A tryptophan on a loop of the target, followed by a glycine and a proline, is the landmark of this site, with methionines, tyrosines and glutamates nearby. The target is an Activator of Hsp90 ATPase homologue 1/2-like C-terminal domain-containing protein from the Terrabacteria group, and the binder is a nanobody. Nothing here was measured: every structure and every effect on binding is a model's prediction.

Target sequence: MEESLDLGEMSFERVFNAPRDVVFRCMTTPADLCHFWGPAGVSAPIEKMKIELRPGGAFETVMINDATGEEYPSIGEVLEVSEPTRLVCGEKVSDDPTQPAMTTAIDFYDLGDGTTRTVTVQSNVPAMYRSPEARAGMESSFEEFDRYLASLV

Starting nanobody, numbered sequentially rather than by an antibody scheme: QVQLVESGGGSVQAGGSLRLSCAASGYTLENFLVAWFRQAPGKGDERVAVINTSDGSTNYADSVKGRFTISQDNAKNTVYLQMNSLKPEDTALYYCASGMVYFMSAGRPNWGQGTQVTVSS

Initially, CDR3 lies against that tryptophan, W37, and the target's M128 and Y129, while CDR2 meets the target's E133. Each mutant is made from, and compared with, the best design so far, called the working design.

## Along CDR3

M100L+M104F+A106V+R108K is predicted to be harmless, but no improvement. L100 keeps only the target's Y72, giving up P39, M63 and a backbone hydrogen bond to Y129. F104 trades the target's M27, W37 and F59 for T120, Q122 and F142. V106 reaches the target's V93 but loses a backbone bond to E91, and K108 preserves the salt bridge to the target's D95. These exchanges may cancel, and none is kept.

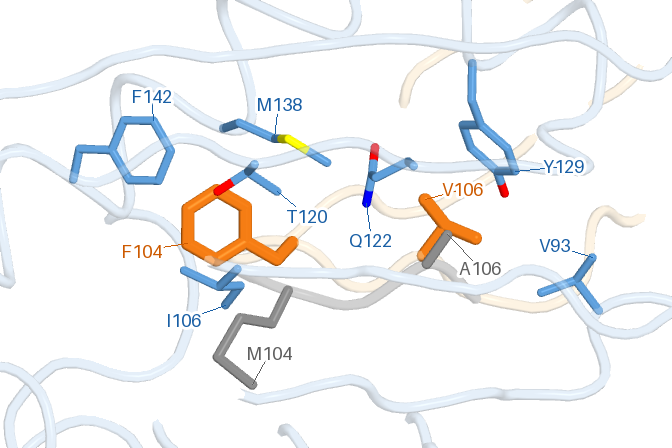
M104F and A106V near target V93, I106, Y129 and F142, with old side chains gray, new ones orange and target residues blue. Throughout, dashed lines are the polar contacts of just the one model drawn; the text follows the consensus of the predictions, so the two can differ.

## A CDR2 serine

S54G makes no predicted difference. Neither serine nor glycine has a lasting contact with the target, so the working design stays as it is.

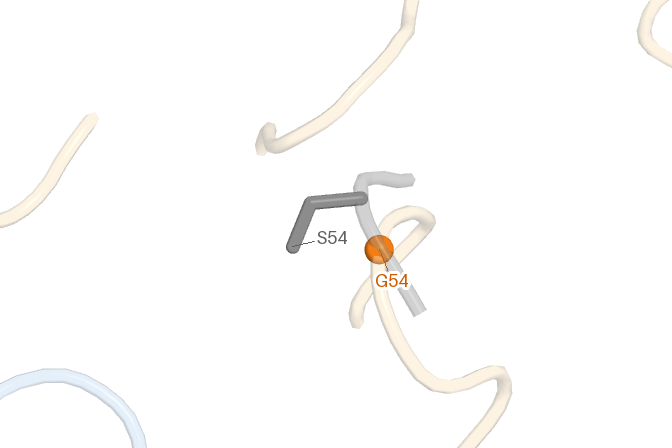
S54G, with no target residue close enough to draw.

## Position 31 in CDR1

N31F is a predicted gain. The asparagine only grazes the target's A40 and V42, whereas the ring rests on P39, G41 and V42, plausibly covering a small nonpolar patch. The binder's Y102 also gains hydrogen bonds to the target backbone at F36 and G38, and takes over P39 from the binder's M100. F31 is carried forward.

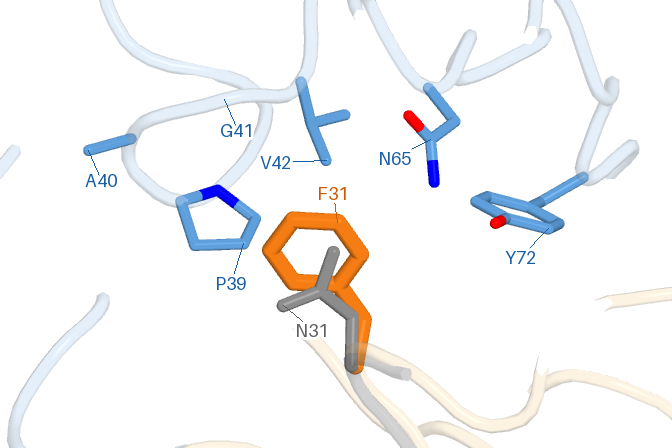
N31F beside target P39, A40, G41 and V42.

## Across the three loops

L33V+N52R+Y102S+G107W is predicted to be harmful. R52 reaches the target's A136, and W107 spreads over its M63, Y72, P73 and S74. However, V33 loses the target's E133, and S102 gives up the tyrosine's packing and bonds around W37. New contacts apparently do not repay the old, though no single substitution can be blamed.

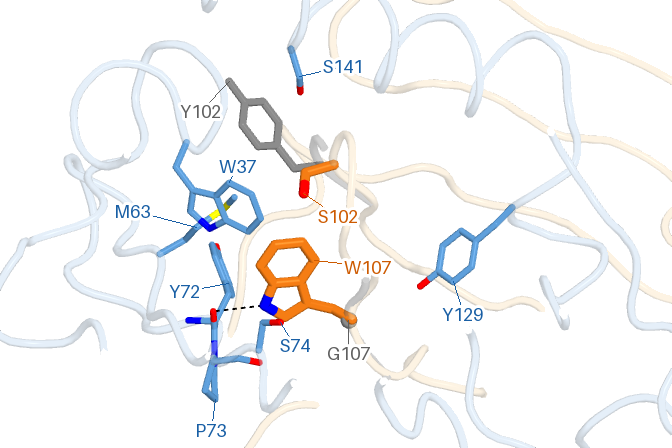
Y102S and G107W among target W37, M63, Y72 and S74.

## Exchanging aromatics

L33F+S57D+Y102S+F103W gives a predicted loss. F33 moves onto the target's M128 and Y129, D57 remains marginal, and W103 sits among nonpolar target residues including M27, F36, W37 and F142. S102 again scarcely meets the target. Both mutants carrying this serine do worse, which casts suspicion on it, but both also alter the binder's L33.

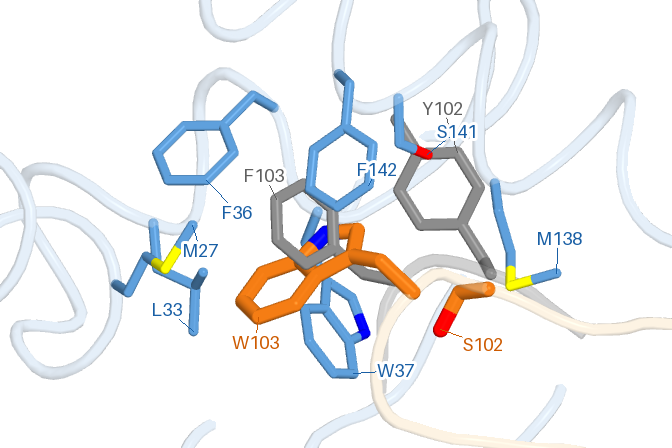
F103W and Y102S near target M27, F36, W37 and F142.

## Rings and hydroxyls

F31Y+N52Y+S98T+P109E brings a large predicted loss. No reliable pose emerges, so only the old contacts can guide us. The binder's P109 lay against the target's V93, M128 and Y129, a poor setting for a carboxylate, but the other substitutions could also contribute.

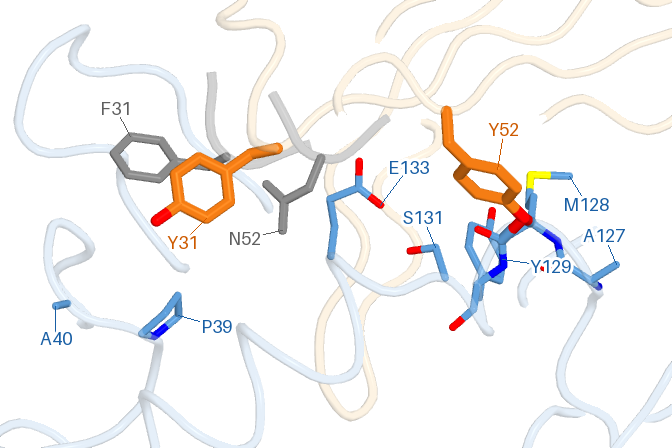
F31Y and N52Y, with target P39, A40, Y129 and E133.

## A CDR3 glycine

The model predicts G99T to be harmful. Glycine just brushes the target's M128 and Y129; threonine contacts both and hydrogen-bonds to Y129. Meanwhile the binder's M100 loses its backbone bond to Y129, and its M104 and A106 lose packing. The branched side chain probably displaces the loop.

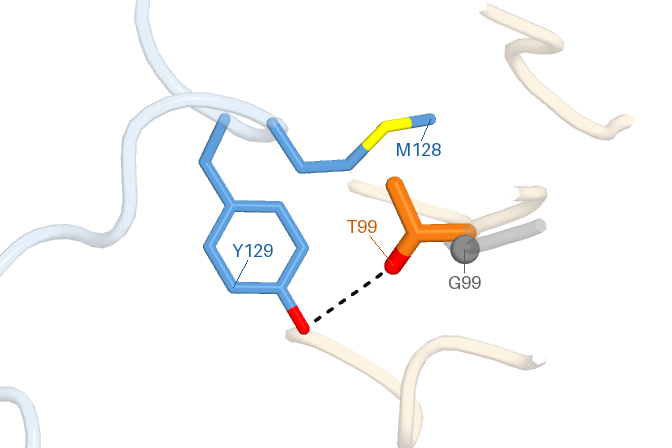
G99T against target M128 and Y129.

## Glutamate at 103

For F103E, the predicted loss is large, and the model cannot place the binder with confidence. The phenylalanine sat among the target's M27, F36, W37, F142 and F145, where burying a charge would probably be costly.

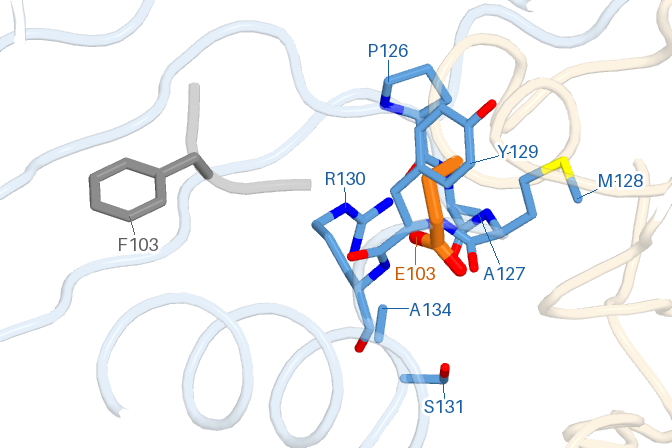
F103E laid onto the earlier design's pose, with target A127, M128, Y129 and R130.

## Leucine at 103

F103L is predicted to be harmless. Leucine retains only the target's W37 and F142, suggesting that the ring's wider contacts are dispensable. With nothing gained, F103 stays.

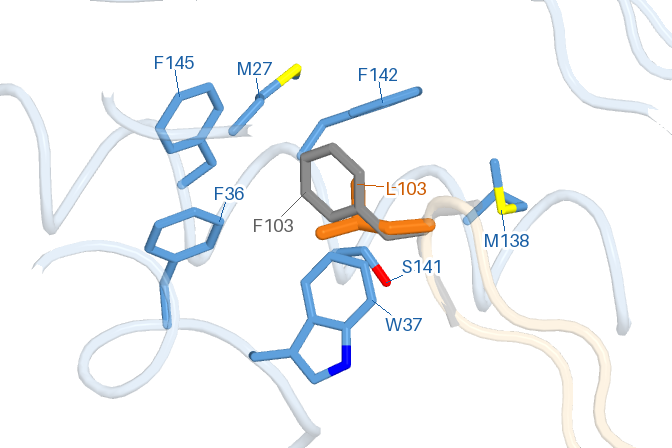
F103L near target F36, W37 and F142.

## Valine at 99

A predicted loss follows G99V. Like threonine, valine presses on the target's M128 and Y129, while the binder's M100 loses its backbone bond and A106 leaves the target's M102. Polar and nonpolar branches both do worse, which points to shape or backbone freedom as the issue.

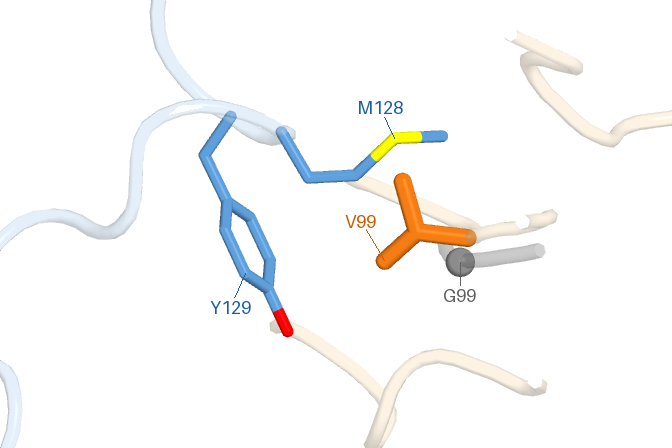
G99V against target M128 and Y129.

## Position 33 in CDR1

L33K is predicted to be very harmful, leaving no dependable pose. The leucine lay against the target's E133 and A134. Lysine might seem a partner for that glutamate, but the position apparently prefers a nonpolar side chain.

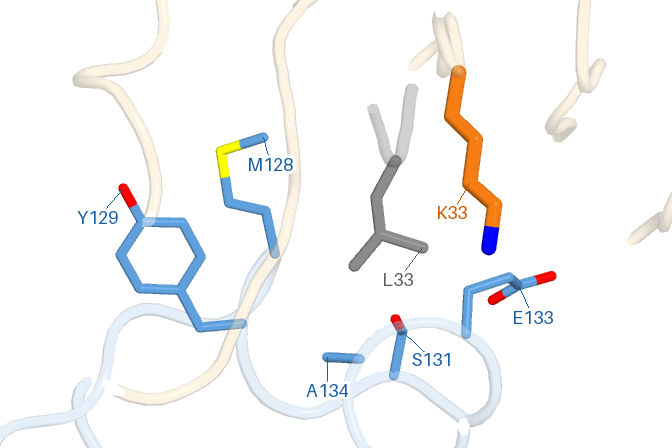
L33K, with target M128, Y129, E133 and A134.

## Asparagine at 103

F103N comes out neutral in the prediction and is not kept. Asparagine touches the target's W37 and hydrogen-bonds to its backbone, shedding the ring's other contacts. Polarity alone is thus tolerated, making charge the likelier problem with glutamate.

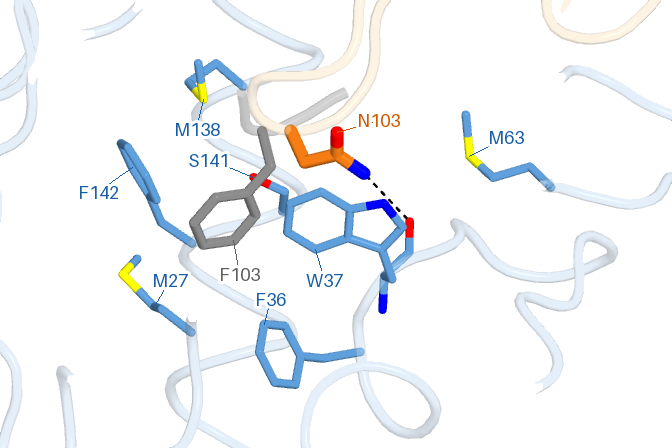
F103N near target F36, W37 and S141.

## Moving prolines

T58P+G99P+Y102F+P109S produces a large predicted loss, with no trustworthy pose. The binder's T58 was peripheral, but Y102 loses the hydroxyl available to the target's backbone, and P109 had nonpolar contacts. Proline at the sensitive position 99 is a reasonable suspect, though it is not isolated.

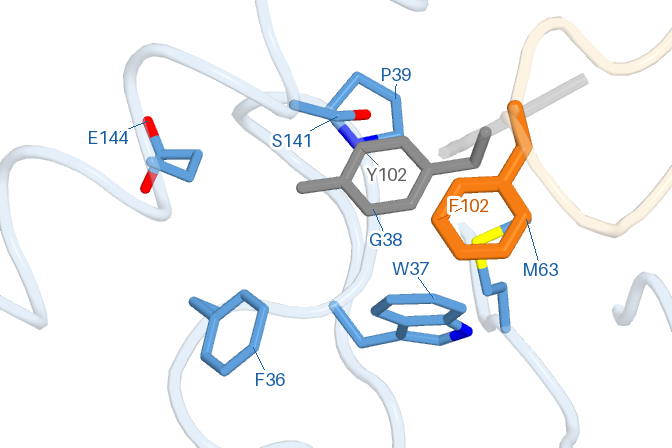
Y102F, with target F36, W37, G38 and P39.

## Proline at 103

F103P is predicted to be helpful and joins the working design. Proline itself touches only the target's W37. Elsewhere, the binder's L33 gains the target's Y129, N52 bonds to the backbone of E133, and Y102 gains S74 while losing its bond to F36. The binder's M100 loses its backbone bond here too, so that bond is evidently not essential. The contacts do not clearly explain the gain; proline may favor a useful loop shape.

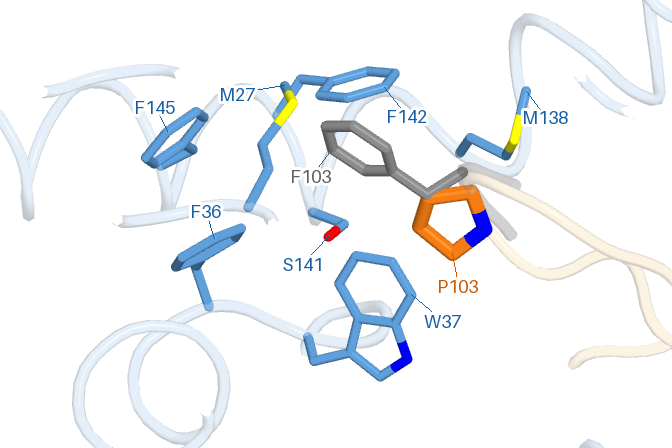
F103P near target F36, W37 and F142.

## The hydroxyl at 102

Y102F alone is a predicted loss. In this comparison, the tyrosine is modelled against the target's M63, Y72 and S74, hydrogen-bonding to the backbone of Y72 and P73. Phenylalanine keeps M63 and Y72 but cannot make those bonds, which probably accounts for the loss.

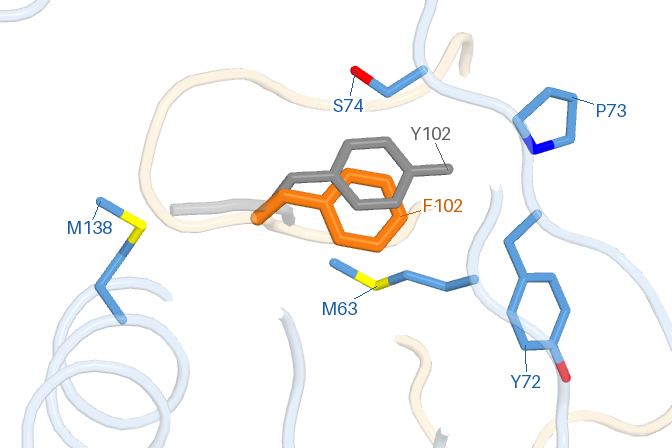
Y102F beside target M63, Y72, P73 and S74.

## Glycines and a proline

N59G+S98V+G99P+Y102G is predicted to be severely harmful, and the pose becomes uncertain. The glycines remove side chains that met the target's E133, M63 and Y72, while valine and proline alter the CDR3 stretch beside the target's M128. Their effects cannot be separated.

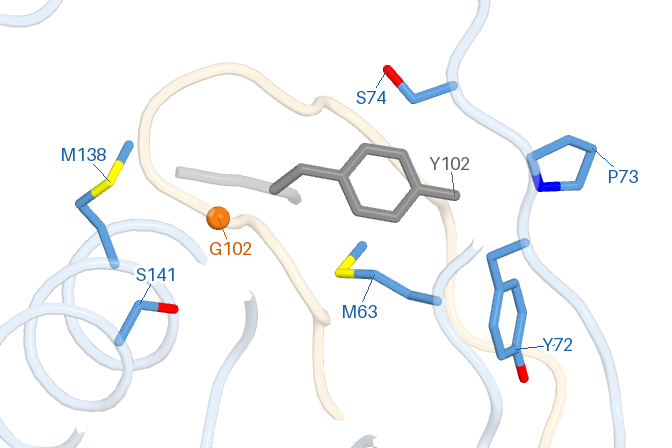
Y102G, with target M63, Y72, P73 and S74.

## CDR1 with CDR3

F31N+Y102F+A106P+P109I gives a predicted gain, and all four substitutions are kept. The restored N31 touches the target's P39 and V42. F102 now lies among the target's W37, G38, P39, M63, G137, M138 and S141, while P106 keeps Y129 but leaves M102. I109 retains the target's M128 and Y129 and adds P126 and V93. It also makes a backbone-to-backbone hydrogen bond with V93, plausibly using the amide hydrogen that proline lacks. No substitution earns the credit alone, but Y102F, unfavorable by itself, can evidently belong to a better combination.

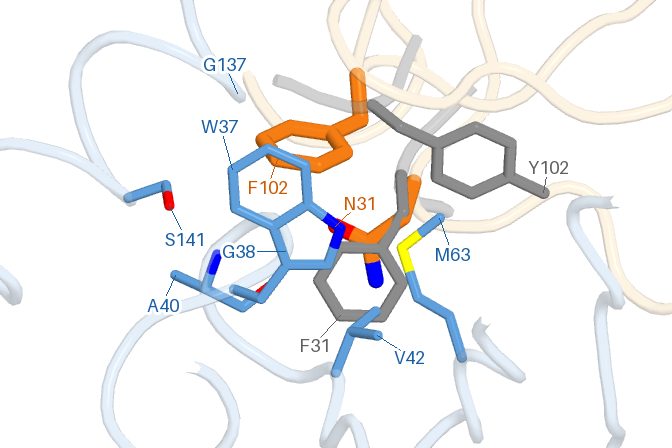
Y102F and F31N near target W37, G38, V42 and M63.

## What the target wants

This last mutant is the best overall, a large predicted gain over the start, with a confidently modelled interface. Its net changes are Y102F+F103P+A106P+P109I.

Final nanobody: QVQLVESGGGSVQAGGSLRLSCAASGYTLENFLVAWFRQAPGKGDERVAVINTSDGSTNYADSVKGRFTISQDNAKNTVYLQMNSLKPEDTALYYCASGMVFPMSPGRINWGQGTQVTVSS

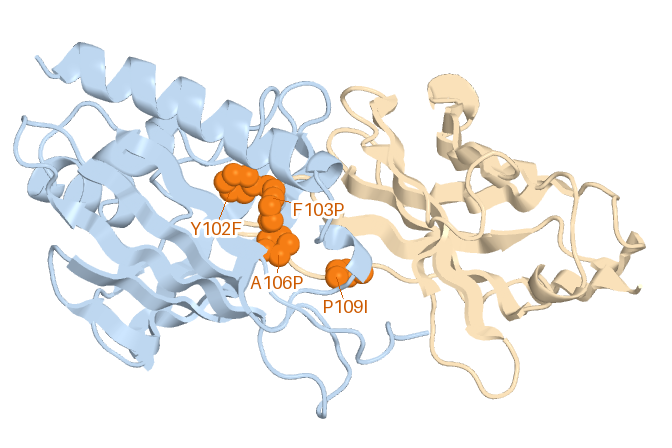
The final complex, target pale blue and binder pale orange, with side chains that differ from the start as orange spheres.

The predictions favor an interface carried mainly by CDR3. An aromatic residue at binder position 102 and methionine at 104 flank the target's W37, and whether 102 benefits from a hydroxyl seems to depend on its surroundings. Proline is the best residue tried at 103, where it ends up against the target's Y129, A134 and M138. Nonpolar side chains at binder positions 33, 100, 106 and 109 cover the target's Y72, V93, M128 and Y129.

Polar contacts persist around this core: binder T28 with target E70, N59 with E133, and R108 with D95, though their individual worth is untested. Phenylalanine at binder position 31 helps in one setting but is not required.

The predictions argue against lysine at binder position 33, glutamate at 103 and branched replacements for G99. Proline at 99 and small residues at 102 also look unfavorable, although they appear only in combinations. Overall, the shape of CDR3 seems to matter more than how much surface any one side chain covers.